# Nanobody substitutions against an Xre/MbcA/ParS-like antitoxin

The target was the antitoxin Xre/MbcA/ParS-like toxin-binding domain-containing protein from Pseudomonadota.

Target sequence: MTENFAVQYSKVLKRATQVLGSREAAERWMAAPALGLERRRPIDMLSNAEDLEVLETFLGRIEYGVYH

Starting nanobody, numbered sequentially rather than by an antibody scheme: QVQLQESGGGLVQPGSSLRLSCAASGFTFSDYSMHWVRQAPGKGPEWVSIILRSGGATNYATSVKGRFSISRDNPSKTLYLQMNSLRPEDSAVYYCARDRGGFYDSDNVLDAFDYRGQGTQVTVSS

Computed backbone of the complex, before any changes:
Amino acid sequence: MTENFAVQYSKVLKRATQVLGSREAAERWMAAPALGLERRRPIDMLSNAEDLEVLETFLGRIEYGVYH
Amino acid sequence: QVQLQESGGGLVQPGSSLRLSCAASGFTFSDYSMHWVRQAPGKGPEWVSIILRSGGATNYATSVKGRFSISRDNPSKTLYLQMNSLRPEDSAVYYCARDRGGFYDSDNVLDAFDYRGQGTQVTVSS
């Protein structure tokens, strides 16, 4: 099977859009190194399940922590 | 109305370079992330590369990383793929594709795109 980057990009971008409030914010997040991700860019973390879980956990902490 | 037209393919020897171009029309090119996808005979489509609209951030399939470079020129509405150190396994029809931007639940890589061109053939002879 070839890499499923396009599929994972779409799924993560949807989740990030919901959490960050706009597609523009999600795209900026996708392209930028983040301290909470060990200075990795989310777009570079879409090729394996472990990194995908890290991204989902990261977004969940933003969503949950902001409300509390 | 949306049109994407690829060019620059050809028959080359292993180790050669090629630069593919994709001319876009019928939409605001700078508003869309863009992809290259390739398809070899008898195989399913294989995603190759993405370039985001928001700052030129890029990513590549592991099979081409370090050898291929995607770029775009928004004023001329053109997407490029520079392919270096070509190998026989790179032989395929190469398509540029506009990112759909929406969400989908599919394992078909083509469902990530709403438009693609007719493709340009790249053949690397062994």

All structures and binding outcomes described here were computed, not measured.

1. Annotation for Ser33→Asp: predicted to be affinity-neutral. The substitution put a negative charge in place of a small hydroxyl side chain in the binder's CDR1. Neither design could be placed reliably on the target, so there were no contacts to compare. The starting design remained the incumbent, the best design so far.

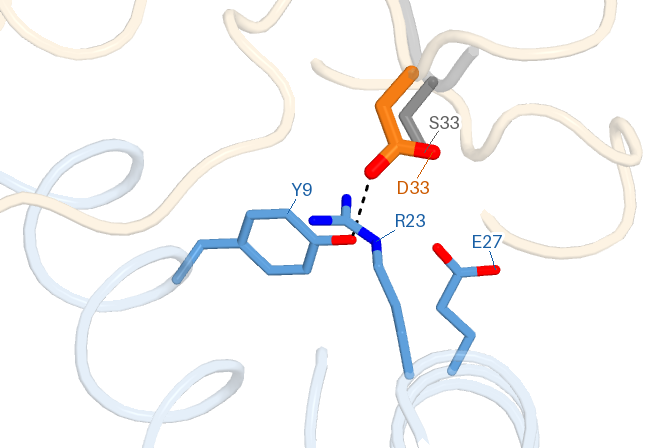
Ser33→Asp, with the old side chain in gray, the new one in orange, and target residues Tyr9, Arg23 and Glu27 in blue. In every panel, a dashed line is a polar contact in that particular model; some don't hold up in repeat predictions, and the text doesn't count them.

2. The Asn59→Trp variant was set against the incumbent, and its predicted binding was found to be inferior. A small polar amide in CDR2 became a bulky aromatic ring system. Size may have been the difficulty, but the binding geometry was uncertain both before and after, and the substitution was dropped.

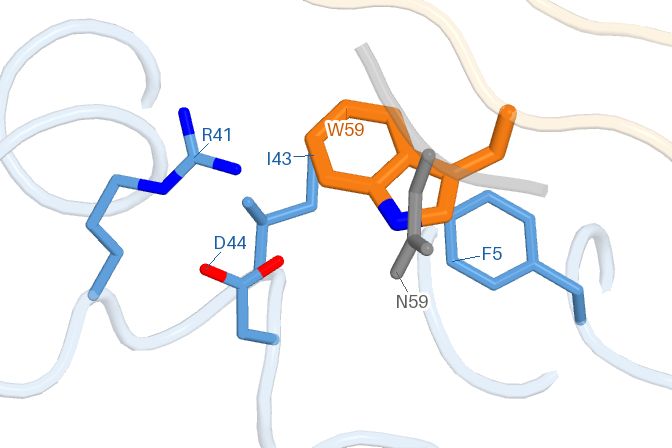
Asn59→Trp, shown with target residues Phe5, Arg41, Ile43 and Asp44.

3. When Asn59→Gln was introduced into the binder, predicted binding stayed about the same. The incumbent had no dependable placement, whereas this variant's Gln59, longer by a methylene group, lay against target Phe5 and Ile43 and hydrogen-bonded to target Asp44. These contacts brought no clear advantage, so Asn59 was retained.

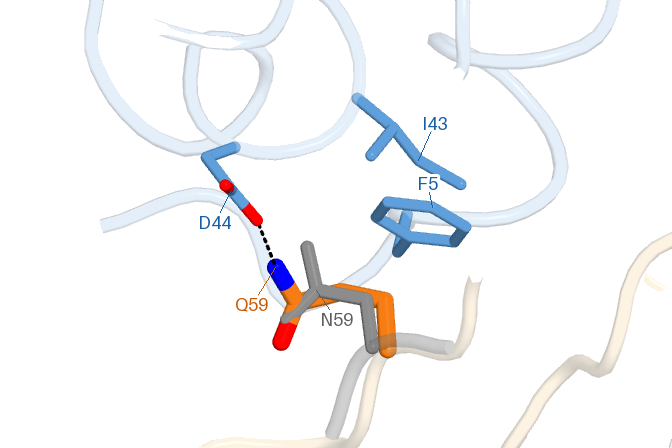
Asn59→Gln, shown with target residues Phe5, Ile43 and Asp44.

4. With Thr58→Ser in place, the target was predicted to be held about equally tightly. This CDR2 substitution kept the hydroxyl and removed a methyl group. The result suggested that the methyl mattered little, although neither model was certain enough to show its surroundings. The incumbent was unchanged.

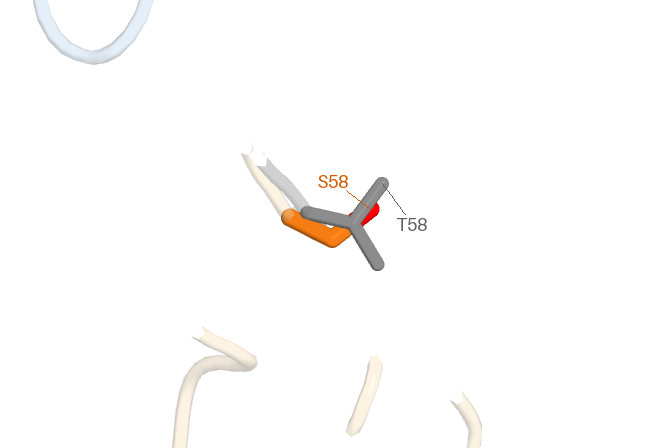
Thr58→Ser, with no target residue near enough to be drawn.

5. Note on Leu52→Asn: predicted binding went down. A hydrophobic CDR2 side chain gave way to a polar one of similar size. Burying an amide is costly unless it finds hydrogen-bond partners, which was a possible reason, but no trustworthy contacts were available to confirm it. Leu52 stayed.

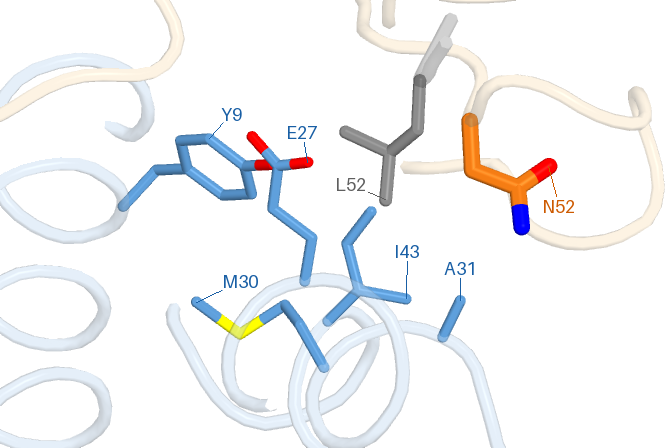
Leu52→Asn, shown with target residues Tyr9, Glu27, Met30, Ala31 and Ile43.

6. Annotation for Thr58→Gln: affinity-neutral in the prediction. The binder's position on the target remained unresolved with either residue. Since both the smaller serine and the longer glutamine had been tolerated, position 58 appeared fairly indifferent to the shape of a neutral polar side chain. Thr58 was kept.

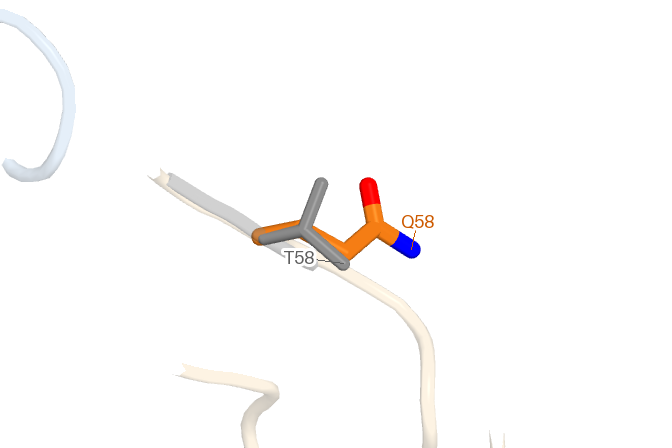
Thr58→Gln, with no target residue within drawing range.

7. The Ala57→Tyr variant was compared with the incumbent, and its computed binding proved inferior. The substitution replaced a methyl group in CDR2 with a large phenolic ring. Neither complex was modelled with enough certainty to tie the loss to a contact, and the tyrosine was not carried forward.

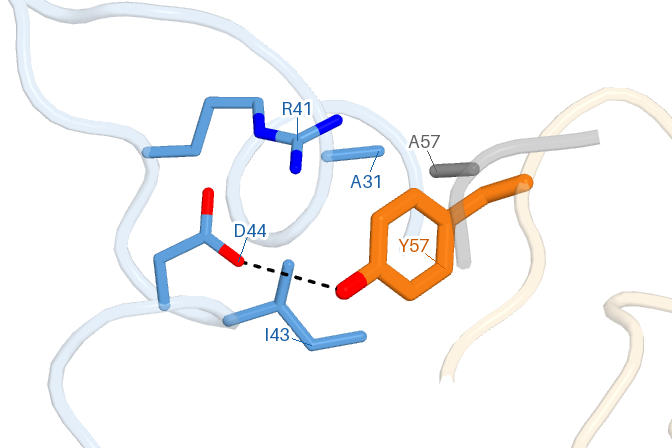
Ala57→Tyr, shown with target residues Ala31, Arg41, Ile43 and Asp44.

8. When Ile50→Arg was introduced, modelled binding to the target weakened. A branched hydrocarbon at the start of CDR2 became a long, positively charged side chain. The added charge or the lost hydrophobic surface could have been responsible, but the uncertain placement of both designs left this open. Ile50 was retained.

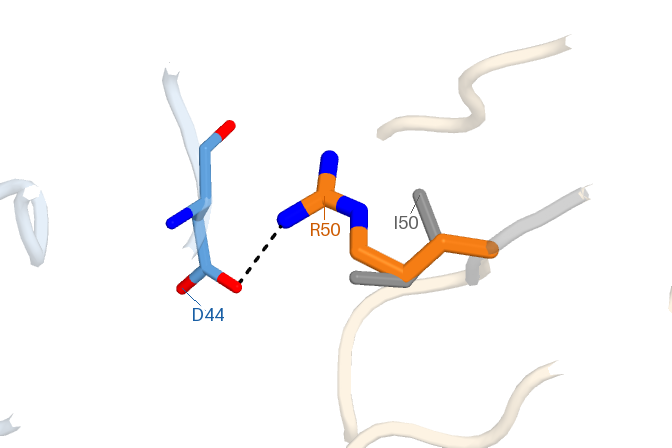
Ile50→Arg, shown with target Asp44 and with the old binder laid onto the new pose.

9. With Ile50→Gly in the binder, the target was expected to be held more weakly. Glycine removed the side chain altogether and gave the backbone more freedom. There was again no reliable complex to inspect, but a loss without any added charge or bulk suggested that isoleucine itself contributed something. The incumbent stood.

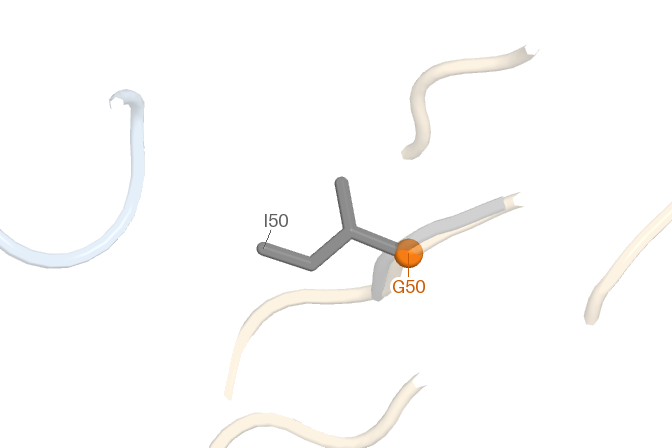
Ile50→Gly, with the old binder laid onto the new pose and no target residue close enough to draw.

10. Note on Ile50→Asn: computed binding went down. Asparagine offered roughly comparable size with polar chemistry, and it too yielded no well-defined complex. Charged, minimal and polar replacements had all fared worse, so the simplest inference was that position 50 favored a substantial hydrophobic side chain. Ile50 stayed.

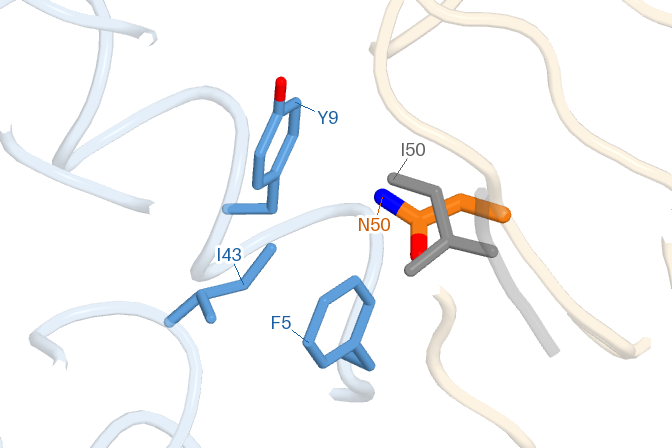
Ile50→Asn, shown with target residues Phe5, Tyr9 and Ile43.

11. Annotation for Ala57→Trp: predicted to be affinity-reducing. Contacts could not be assigned with confidence on either side of the substitution. Tryptophan and tyrosine had behaved alike, which hinted that position 57 had little room for a large aromatic ring. The incumbent kept its alanine.

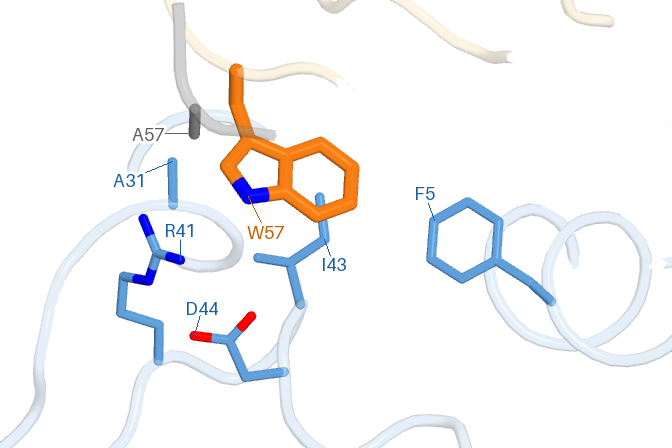
Ala57→Trp, shown with target residues Phe5, Ala31, Arg41, Ile43 and Asp44.

12. The Ser54→Gly variant was set against the incumbent, and its predicted binding was essentially indistinguishable. The surroundings of Ser54 in CDR2 had been uncertain, and Gly54 made no consistent contact with the target. The serine side chain therefore seemed to contribute little, but removing it gained nothing, and the incumbent stood.

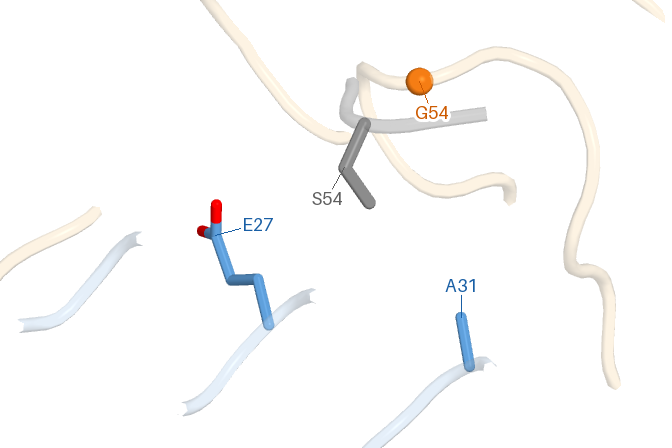
Ser54→Gly, shown with target residues Glu27 and Ala31.

13. When Ser54→Phe was introduced, predicted binding improved greatly. Where the serine design had lacked a settled position, Phe54 rested against Glu24, Glu27 and Arg28 on a target helix. These residues are charged at their tips, but their methylene groups can form a nonpolar bed for an aromatic ring. Phenylalanine probably exploited a surface that neither serine nor glycine could cover. This variant became the incumbent.

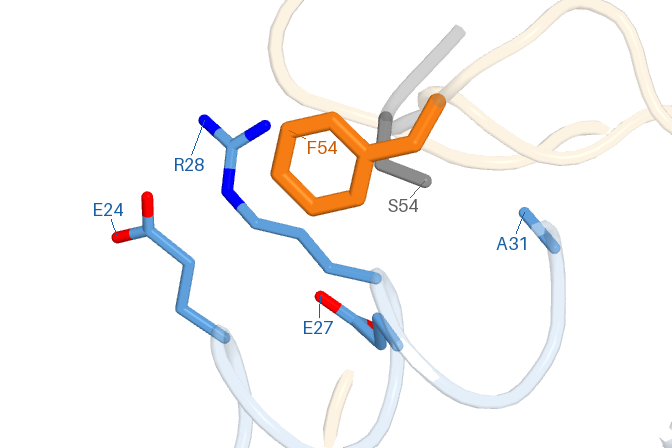
Ser54→Phe, shown with target residues Glu24, Glu27, Arg28 and Ala31.

14. With Ser33→Asp added to the Phe54 incumbent, the target was predicted to be held far more weakly. Ser33 had only grazed target Tyr9. Asp33 formed a hydrogen bond to that tyrosine, but also brought its negative charge close to target Glu27, and the repulsion likely outweighed the new bond. The same substitution may have been neutral in variant 1 because there was no well-defined interface to disturb. Ser33 was retained.

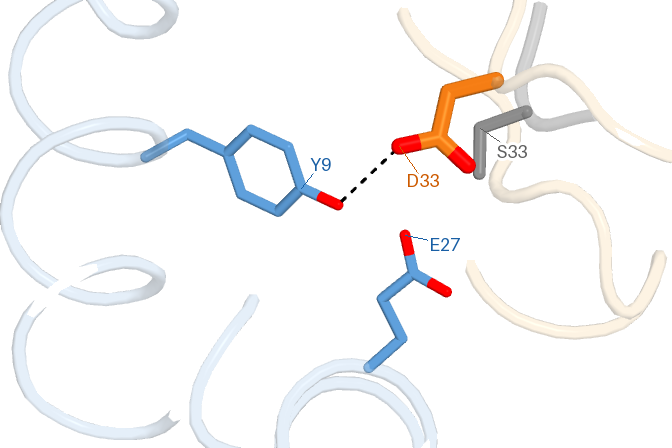
Ser33→Asp, shown with target residues Tyr9 and Glu27.

15. Note on Asp99→Pro: predicted binding went down. Asp99 in CDR3 had formed a salt bridge with target Arg23, whereas Pro99 merely brushed that residue. A backbone hydrogen bond appeared from binder Arg100 to target Arg23, but apparently did not make up for the lost charge pair. Proline may also have constrained the loop. Asp99 stayed.

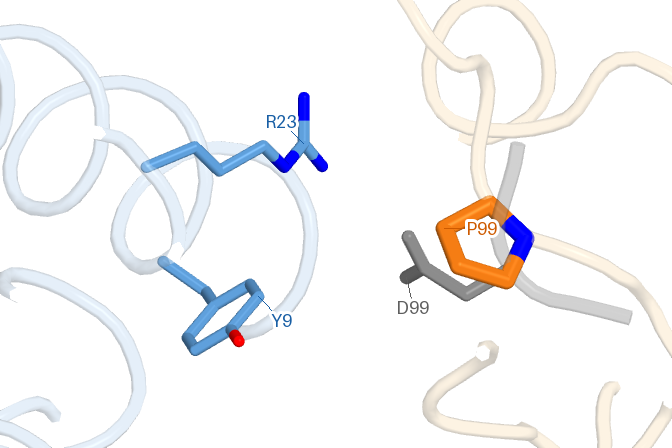
Asp99→Pro, shown with target residues Tyr9 and Arg23.

16. Annotation for Gly55→Leu: predicted to be affinity-enhancing. Gly55, next to Phe54 in CDR2, had made no lasting contact with the target. Leu55 reached target Ala31 and Ala32, where a helix gave way to a loop. Alanines present a low, nonpolar surface that suits leucine, and covering it was the likely source of the gain. The variant, carrying both Phe54 and Leu55, became the incumbent.

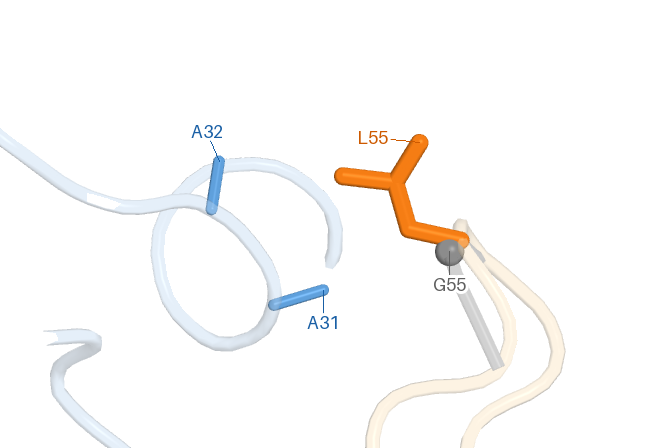
Gly55→Leu, shown with target residues Ala31 and Ala32.

17. The Leu55→Thr variant was weighed against the new incumbent, and its modelled binding was found to be inferior. Thr55 still touched target Ala31 but exchanged Ala32 for Arg28. Elsewhere, binder Leu52 lost its packing against target Met30 and Ala31, and binder Arg53 came close to the likewise positive target Arg23. The shorter, more polar residue thus seemed to unsettle its neighbors as well as covering the alanine patch less fully. Leu55 was kept.

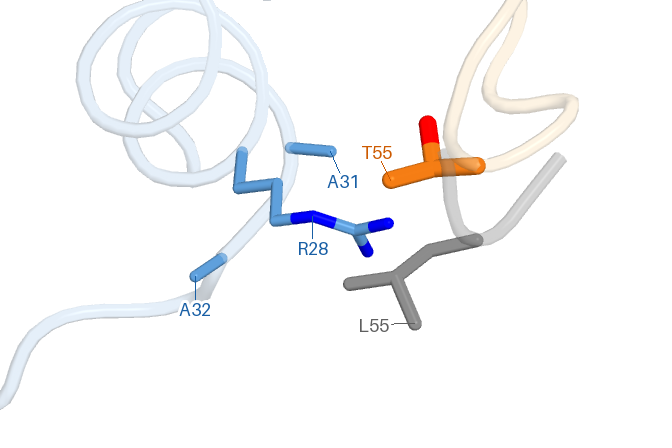
Leu55→Thr, shown with target residues Arg28, Ala31 and Ala32.

18. When Ser33→Asp was introduced into the incumbent carrying Phe54 and Leu55, predicted binding weakened. As in variant 14, a glancing contact with target Tyr9 became a hydrogen bond, while the new carboxylate sat near target Glu27. The loss was less severe this time, a difference the contacts did not explain, but charge repulsion remained the probable cause. Ser33 stayed.

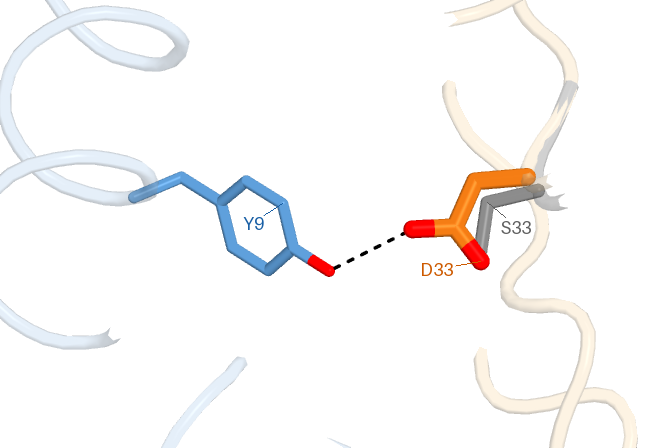
Ser33→Asp, shown with target residue Tyr9.

The best design overall was variant 16, Ser54→Phe + Gly55→Leu. It was predicted to bind far better than the starting nanobody, and its interface was modelled with moderate confidence.

Final sequence: QVQLQESGGGLVQPGSSLRLSCAASGFTFSDYSMHWVRQAPGKGPEWVSIILRFLGATNYATSVKGRFSISRDNPSKTLYLQMNSLRPEDSAVYYCARDRGGFYDSDNVLDAFDYRGQGTQVTVSS

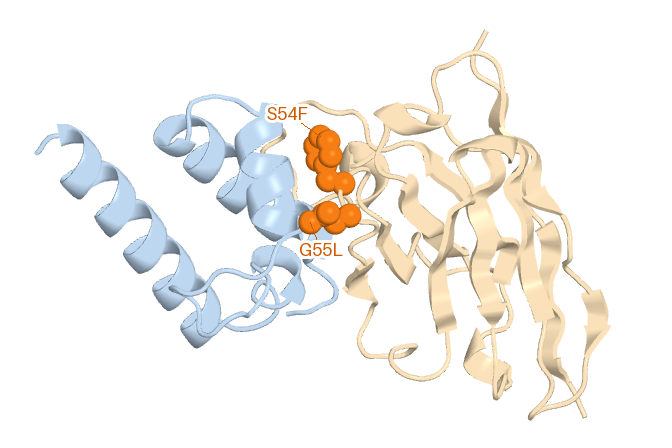
The whole final complex, with the target in pale blue, the binder in pale orange, and the side chains from Ser54→Phe + Gly55→Leu as orange spheres.

Against this target, the predictions favored a binder with a largely hydrophobic CDR2 face. The gains came from an aromatic ring at position 54, lying on target Glu24, Glu27 and Arg28, and from a leucine at position 55, covering target Ala31 and Ala32. In the final model, binder Ile50 sat against target Phe5 and Tyr9, while binder Leu52 met target Tyr9, Met30, Ala31 and Ile43. These nonpolar surroundings plausibly explained why both positions had resisted the replacements tried. Framework Trp47 also lay against target Phe5, and the small binder Ala57 against target Ala31.

Polar contacts accompanied this packing. Binder Arg53 formed a salt bridge with target Glu27, as did binder Asp99 with target Arg23, although only the latter was probed by substitution. Binder Thr58 made a backbone hydrogen bond to target Arg41, consistent with its tolerance of other side chains. Binder Asn59 touched target Phe5 and Ile43 and hydrogen-bonded to the Ile43 backbone, and glutamine had served about equally well in the starting design.

The other CDR3 contacts were supported by the model alone, since those positions were never varied. Binder Gly101 and Gly102 made backbone hydrogen bonds to target Arg23, and binder Phe103 rested on target Leu13, Lys14 and Thr17. Binder Tyr104 lay along target Ala6, Val7 and Ser10, with hydrogen bonds to Ala6 and Ser10.

The predictions therefore favored hydrophobic side chains at binder positions 50, 52 and 55, phenylalanine at 54, a small residue at 57, an amide at 59 and an acid at 99. They disfavored polar or missing side chains at the hydrophobic positions, large aromatics at 57 and 59, and proline at 99. Once the interface was defined, they also disfavored aspartate at 33, where a new hydrogen bond came with a negative charge beside target Glu27.